Designing a nanobody against MraZ

The target is MraZ, a transcriptional regulator from Gammaproteobacteria. The site of interest combines a largely hydrophobic helical surface with neighboring loops and a little of a strand.

Target sequence: MLFFRGINSINMDAKGRLAIPKRYRESIAEASENQLVATIDLHSPCLLIYTMDEWEVIERKLMSLPNMDPQARLVQRLLLGHASEMEMDGQGRVLLPSLLREHAKLEKEAILLGQGNKFELWSQEAWDASRPEMLDSASVGDVSESLSSLSL

Starting nanobody: EVQLVESGGGLVQAGGSLRLFCAASGFTGGAYVDSWLRQAPGKRREWVALIISEFFIVYADSVKDRFTISRDNAKNTVSLQMNSLKPEDTAIYFCARMFIDLSNLGGDARTYWGQGTQVTVSS

All structures and binding effects here are computed rather than measured, and may be mistaken. Residues are numbered sequentially along each chain, not by an antibody scheme. Each step makes replacements in the template, the best nanobody so far.

Step 1. Problem: The starting nanobody has no reliable placement on MraZ, so its contacts are unknown. What does I52L/I100M, in its binding loops CDR2 and CDR3, do? Solution: The variant underperforms in silico and is dropped. Both positions stay hydrophobic, and there is still no dependable interface to explain the result.

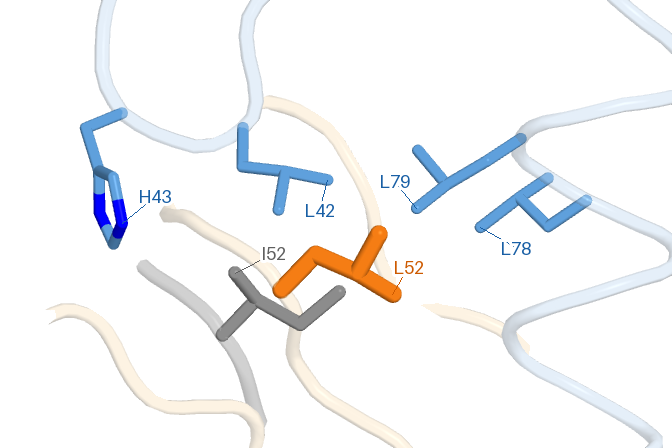
I52L near target L42, H43, L78 and L79, with the old side chain gray, the new one orange and target residues blue. Throughout, dashed lines are the polar contacts of just the one model drawn; the text follows the consensus of the predictions, so the two can differ.

Step 2. Problem: With contacts still unknown, how does A31I/S53H/I100W, which enlarges a side chain in each CDR, fare? Solution: It is inferior by the score, so the template stays. Its placement is also uncertain, leaving the cause open.

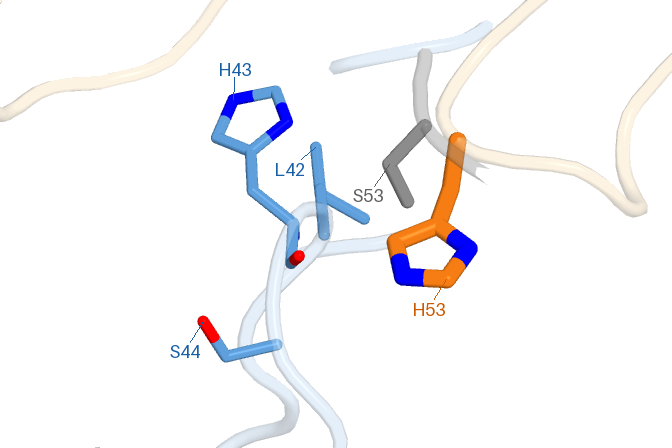
S53H beside target L42, H43 and S44.

Step 3. Problem: G30D/N104G adds an acid to CDR1 and removes a side chain from CDR3, at positions with no known partners. What follows? Solution: The predicted effect is positive, and this becomes the template. A credible complex appears, in which the G104 backbone hydrogen-bonds to target K61 while D30 has no lasting partner. Glycine may let CDR3 bend to fit, though neither replacement is tested alone.

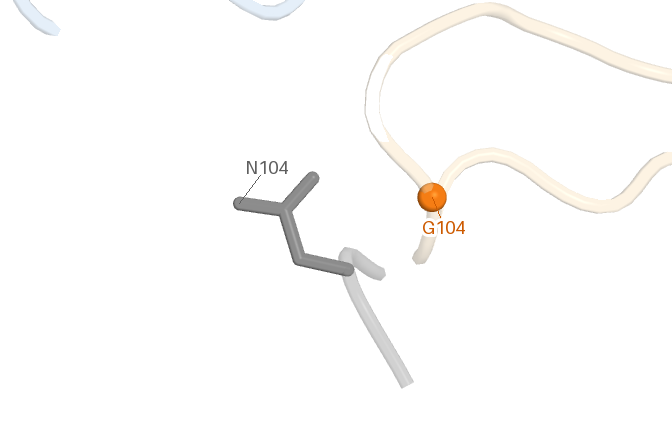
N104G, with the old binder overlaid on the new pose and no target residue near enough to draw.

Step 4. Problem: I52 rests on target L42. In CDR3, L102 lies against target K61, L62 and L152, its backbone hydrogen-bonded to that lysine, while G106 grazes target K61 and S64. What about I52V/L102D/G106L? Solution: The set is predicted to impair binding and is discarded. The placement becomes uncertain again, plausibly because aspartate puts a charge where leucine covered nonpolar surface.

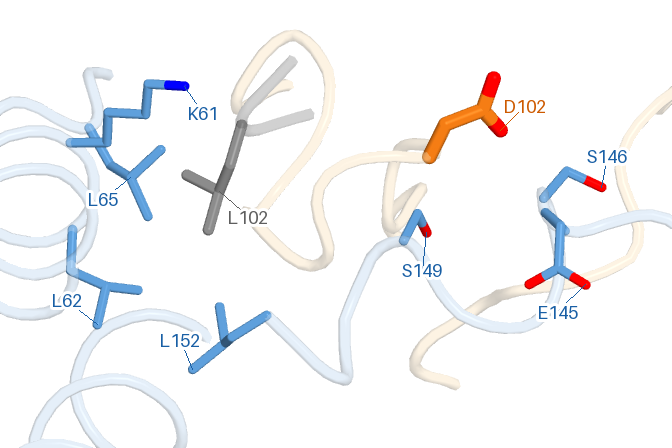
L102D, overlaid on the earlier pose, among target K61, L62, L65, E145, S146, S149 and L152.

Step 5. Problem: In CDR3, F99 brushes target S149, and the G104 backbone bonds to target K61. How does F99P/G104E compare? Solution: The template outperforms it in silico and remains. No clear binding arrangement emerges. Both replacements restrict backbone freedom, so either could distort the loop.

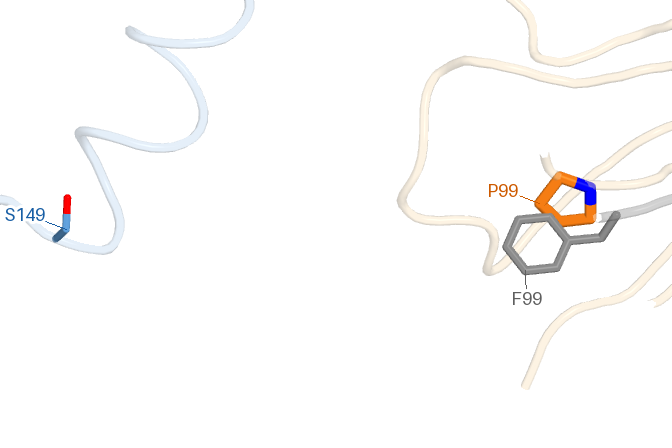
F99P next to target S149.

Step 6. Problem: In CDR2, L50 sits against target Q71 and V75, and S53 just reaches target L42. What does L50D/S53D do? Solution: The predicted effect is strongly negative, and the pair is rejected. The nanobody no longer docks convincingly, perhaps because stripping water from carboxylates is costly on this hydrophobic surface.

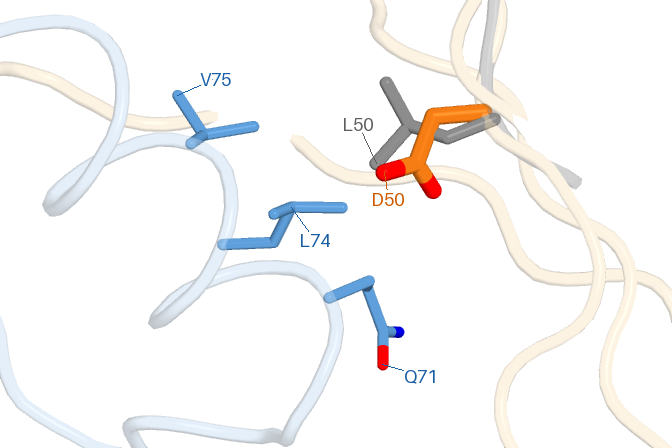
L50D, overlaid on the earlier pose, with target Q71, L74 and V75.

Step 7. Problem: V33 in CDR1 contacts target V75, and G104 bonds to target K61. What comes of V33K/G104A? Solution: The variant is far inferior by the score and is set aside. Its position on MraZ is unresolved. Lysine may be too long and charged for the valine's place, and alanine may hinder a turn that glycine allows.

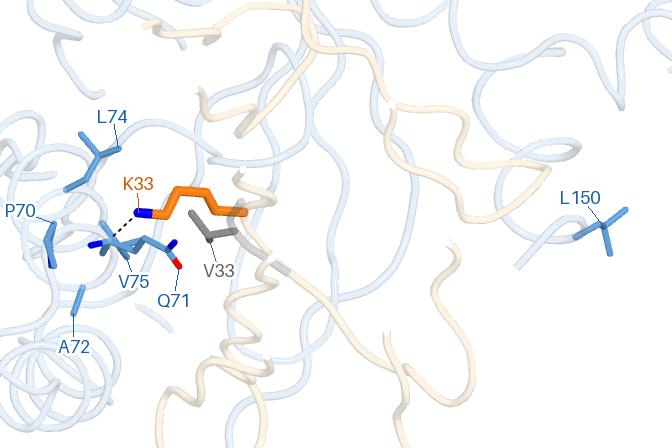
V33K with target P70, Q71, A72, L74, V75 and L150.

Step 8. Problem: V58 in CDR2 touches target L74, and T111 in CDR3 hydrogen-bonds to target D69. How does V58Y/T111R fare? Solution: It is predicted to bind much more tightly and becomes the template. Y58 still meets target L74, while R111 forms a salt bridge with target D69 and a hydrogen bond to target Q71. The nanobody shifts, bringing its Y32 against target L42 and V75 and letting its S35 bond to target Q71. Charge pairing is a likely contributor, but the tyrosine and the shift may share the credit.

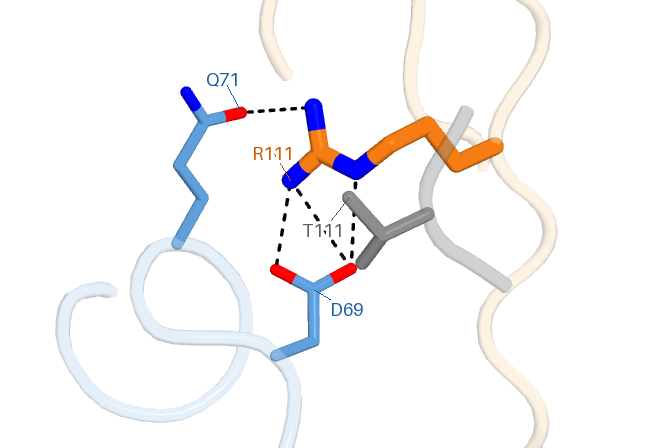
T111R with target D69 and Q71.

Step 9. Problem: In CDR2, F56 nestles among target I40, L42, L78 and H103, and Y58 covers target L74. What does F56L/Y58K do? Solution: It underperforms heavily in silico and is dropped. L56 reaches only target L42, and K58 finds no stable partner. The aromatic rings probably cover hydrophobic surface that their replacements cannot.

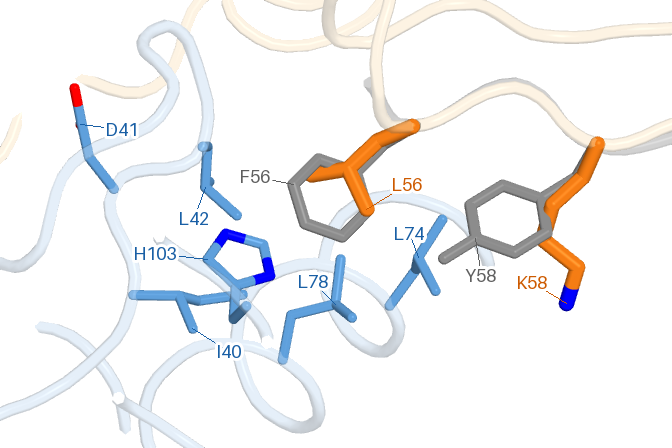
F56L/Y58K with target I40, D41, L42, L74, L78 and H103.

Step 10. Problem: F55 in CDR2 leans on target P45, and M98 in CDR3 on target Q71 and A72. What about F55W/M98L? Solution: The pair is predicted to improve binding and is carried forward. W55 spans target H43, S44 and P45, and L98 adds target D69 to the old contacts, although G107 loses a backbone hydrogen bond with target K61. Broader packing at either position may outweigh that loss.

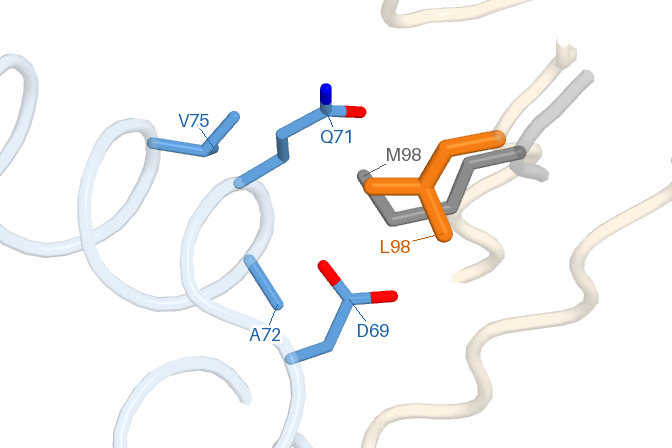
M98L with target D69, Q71, A72 and V75.

Step 11. Problem: A31 only skims target H43, as G106 does target K61 and S64, and D108 target L65. How does A31I/G106R/D108T compare? Solution: It is superior by the score and becomes the template. The new residues keep those glancing contacts, with I31 also brushing target L42. Elsewhere, the D30 backbone bonds to target H43 and I52 reaches target L74, while Y32 leaves target L42 and H43. These mixed changes do not clearly explain the gain.

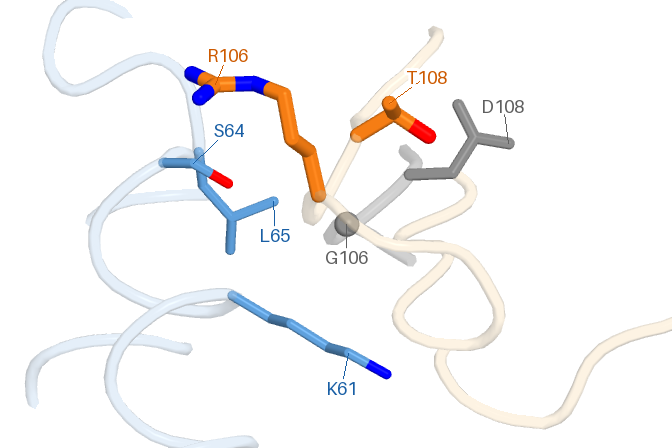
G106R/D108T near target K61, S64 and L65.

Step 12. Problem: S53 now hydrogen-bonds to the backbone of target L42, and L98 fits against target D69, Q71 and A72. What follows from S53T/L98I? Solution: The variant is predicted to bind far more weakly and is not kept. T53 touches target L42 without the hydrogen bond, and I98 loses target A72. W55 also leaves target S44 and P45, though I52 gains packing. Both new side chains branch next to the backbone, which may spoil a close fit.

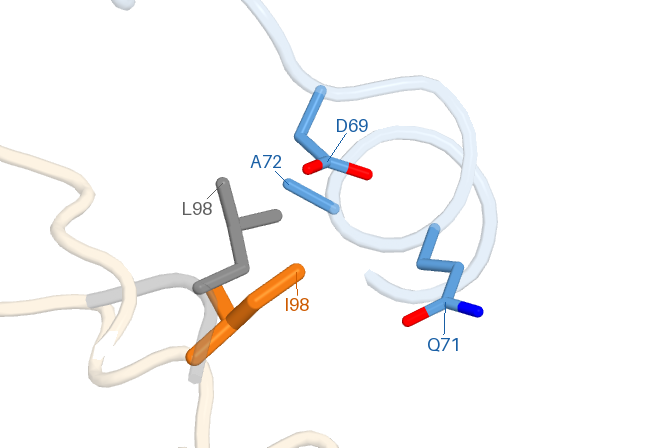
L98I with target D69, Q71 and A72.

Step 13. Problem: I52 contacts target L42 and L74, and L98 contacts target D69, Q71 and A72. What does I52Y/L98Y do? Solution: The predicted effect is sharply negative, so the template stands. Y52 lies on target L74, V75 and L78, and Y98 adds a hydrogen bond to target D69. However, target L42 loses its bond with the nanobody's S53 and its packing with the nanobody's F56. The larger rings may gain contacts by displacing their neighbors.

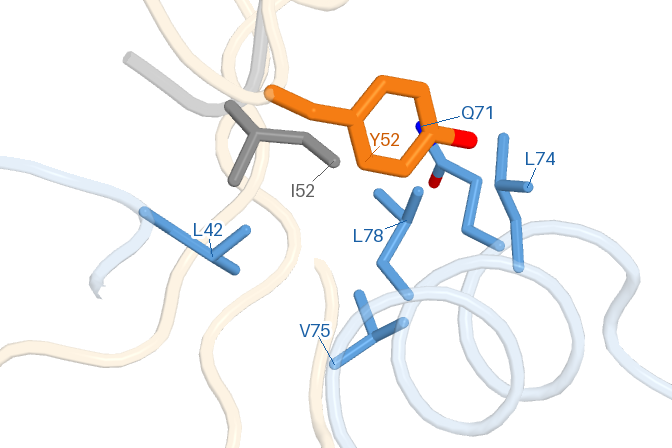
I52Y among target L42, Q71, L74, V75 and L78.

Step 14. Problem: L98 has the same partners, and the G107 backbone bonds to target S64. How does L98V/G107H fare? Solution: It underperforms in silico and is discarded. V98 keeps leucine's partners, and H107 touches target K61 and bonds to target S64. Despite some new packing elsewhere, L102 loses its bond to target K61 and its contact with target L62, and Y58 leaves target L74. This suggests an unfavorable rearrangement around CDR3.

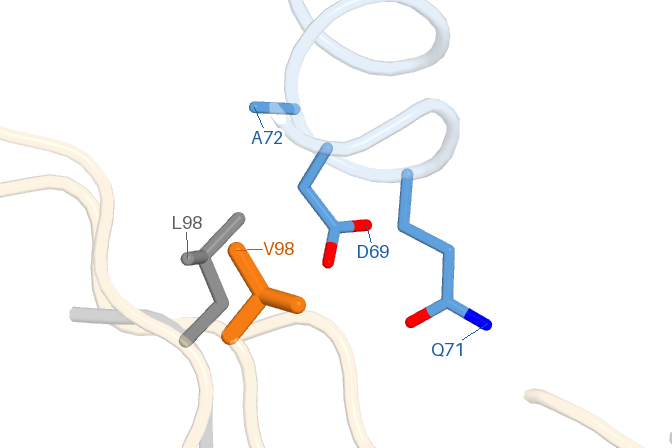
L98V with target D69, Q71 and A72.

Step 15. Problem: W55 rests on target S44 and P45, while R111 pairs with target D69 and bonds to target Q71. What comes of W55V/R111Y? Solution: It is predicted to impair binding greatly and is rejected. V55 merely grazes target H103. Y111 touches target D69 and Q71 and hydrogen-bonds to the aspartate, but cannot form a salt bridge. Losing the large ring, the positive charge or both probably accounts for the drop.

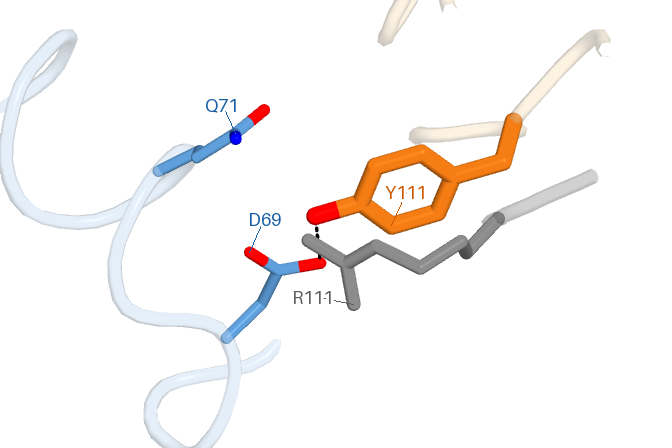
R111Y with target D69 and Q71.

The best design is the template from step 11, which far outperforms the start in silico and has a confidently modelled interface. It carries G30D/A31I/F55W/V58Y/M98L/N104G/G106R/D108T/T111R.

Final nanobody: EVQLVESGGGLVQAGGSLRLFCAASGFTGDIYVDSWLRQAPGKRREWVALIISEWFIYYADSVKDRFTISRDNAKNTVSLQMNSLKPEDTAIYFCARLFIDLSGLRGTARRYWGQGTQVTVSS

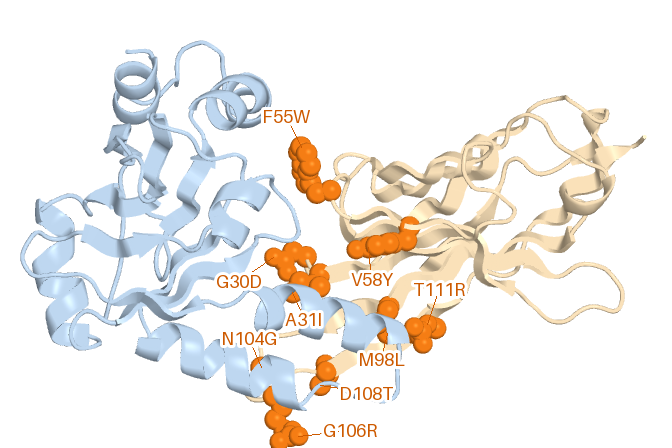
The final complex, with the target pale blue, the binder pale orange and side chains that differ from the start as orange spheres.

Because replacements are always tested together, the preferences of single positions are inferences. In CDR2, the predictions favor hydrophobic coverage: F56 among target I40, L42, L78 and H103, W55 on target S44 and P45, and L50, I52 and Y58 around target L74. A small, polar S53 bonds to the backbone of target L42. From CDR1, the D30 backbone bonds to target H43 and V33 rests on target Q71.

In CDR3, they favor a positive R111 opposite target D69, leucine at 98, and aliphatic I100 and L102 against target L65, V75 and L62. Flexible G104 and G107 offer backbone hydrogen bonds to target K61 and S64. The predictions argue against charges at the nanobody's packing positions 33, 50, 58 and 102, smaller side chains at 55 and 56, altered shapes at 52, 53 and 98, and giving up the glycines at 104 and 107.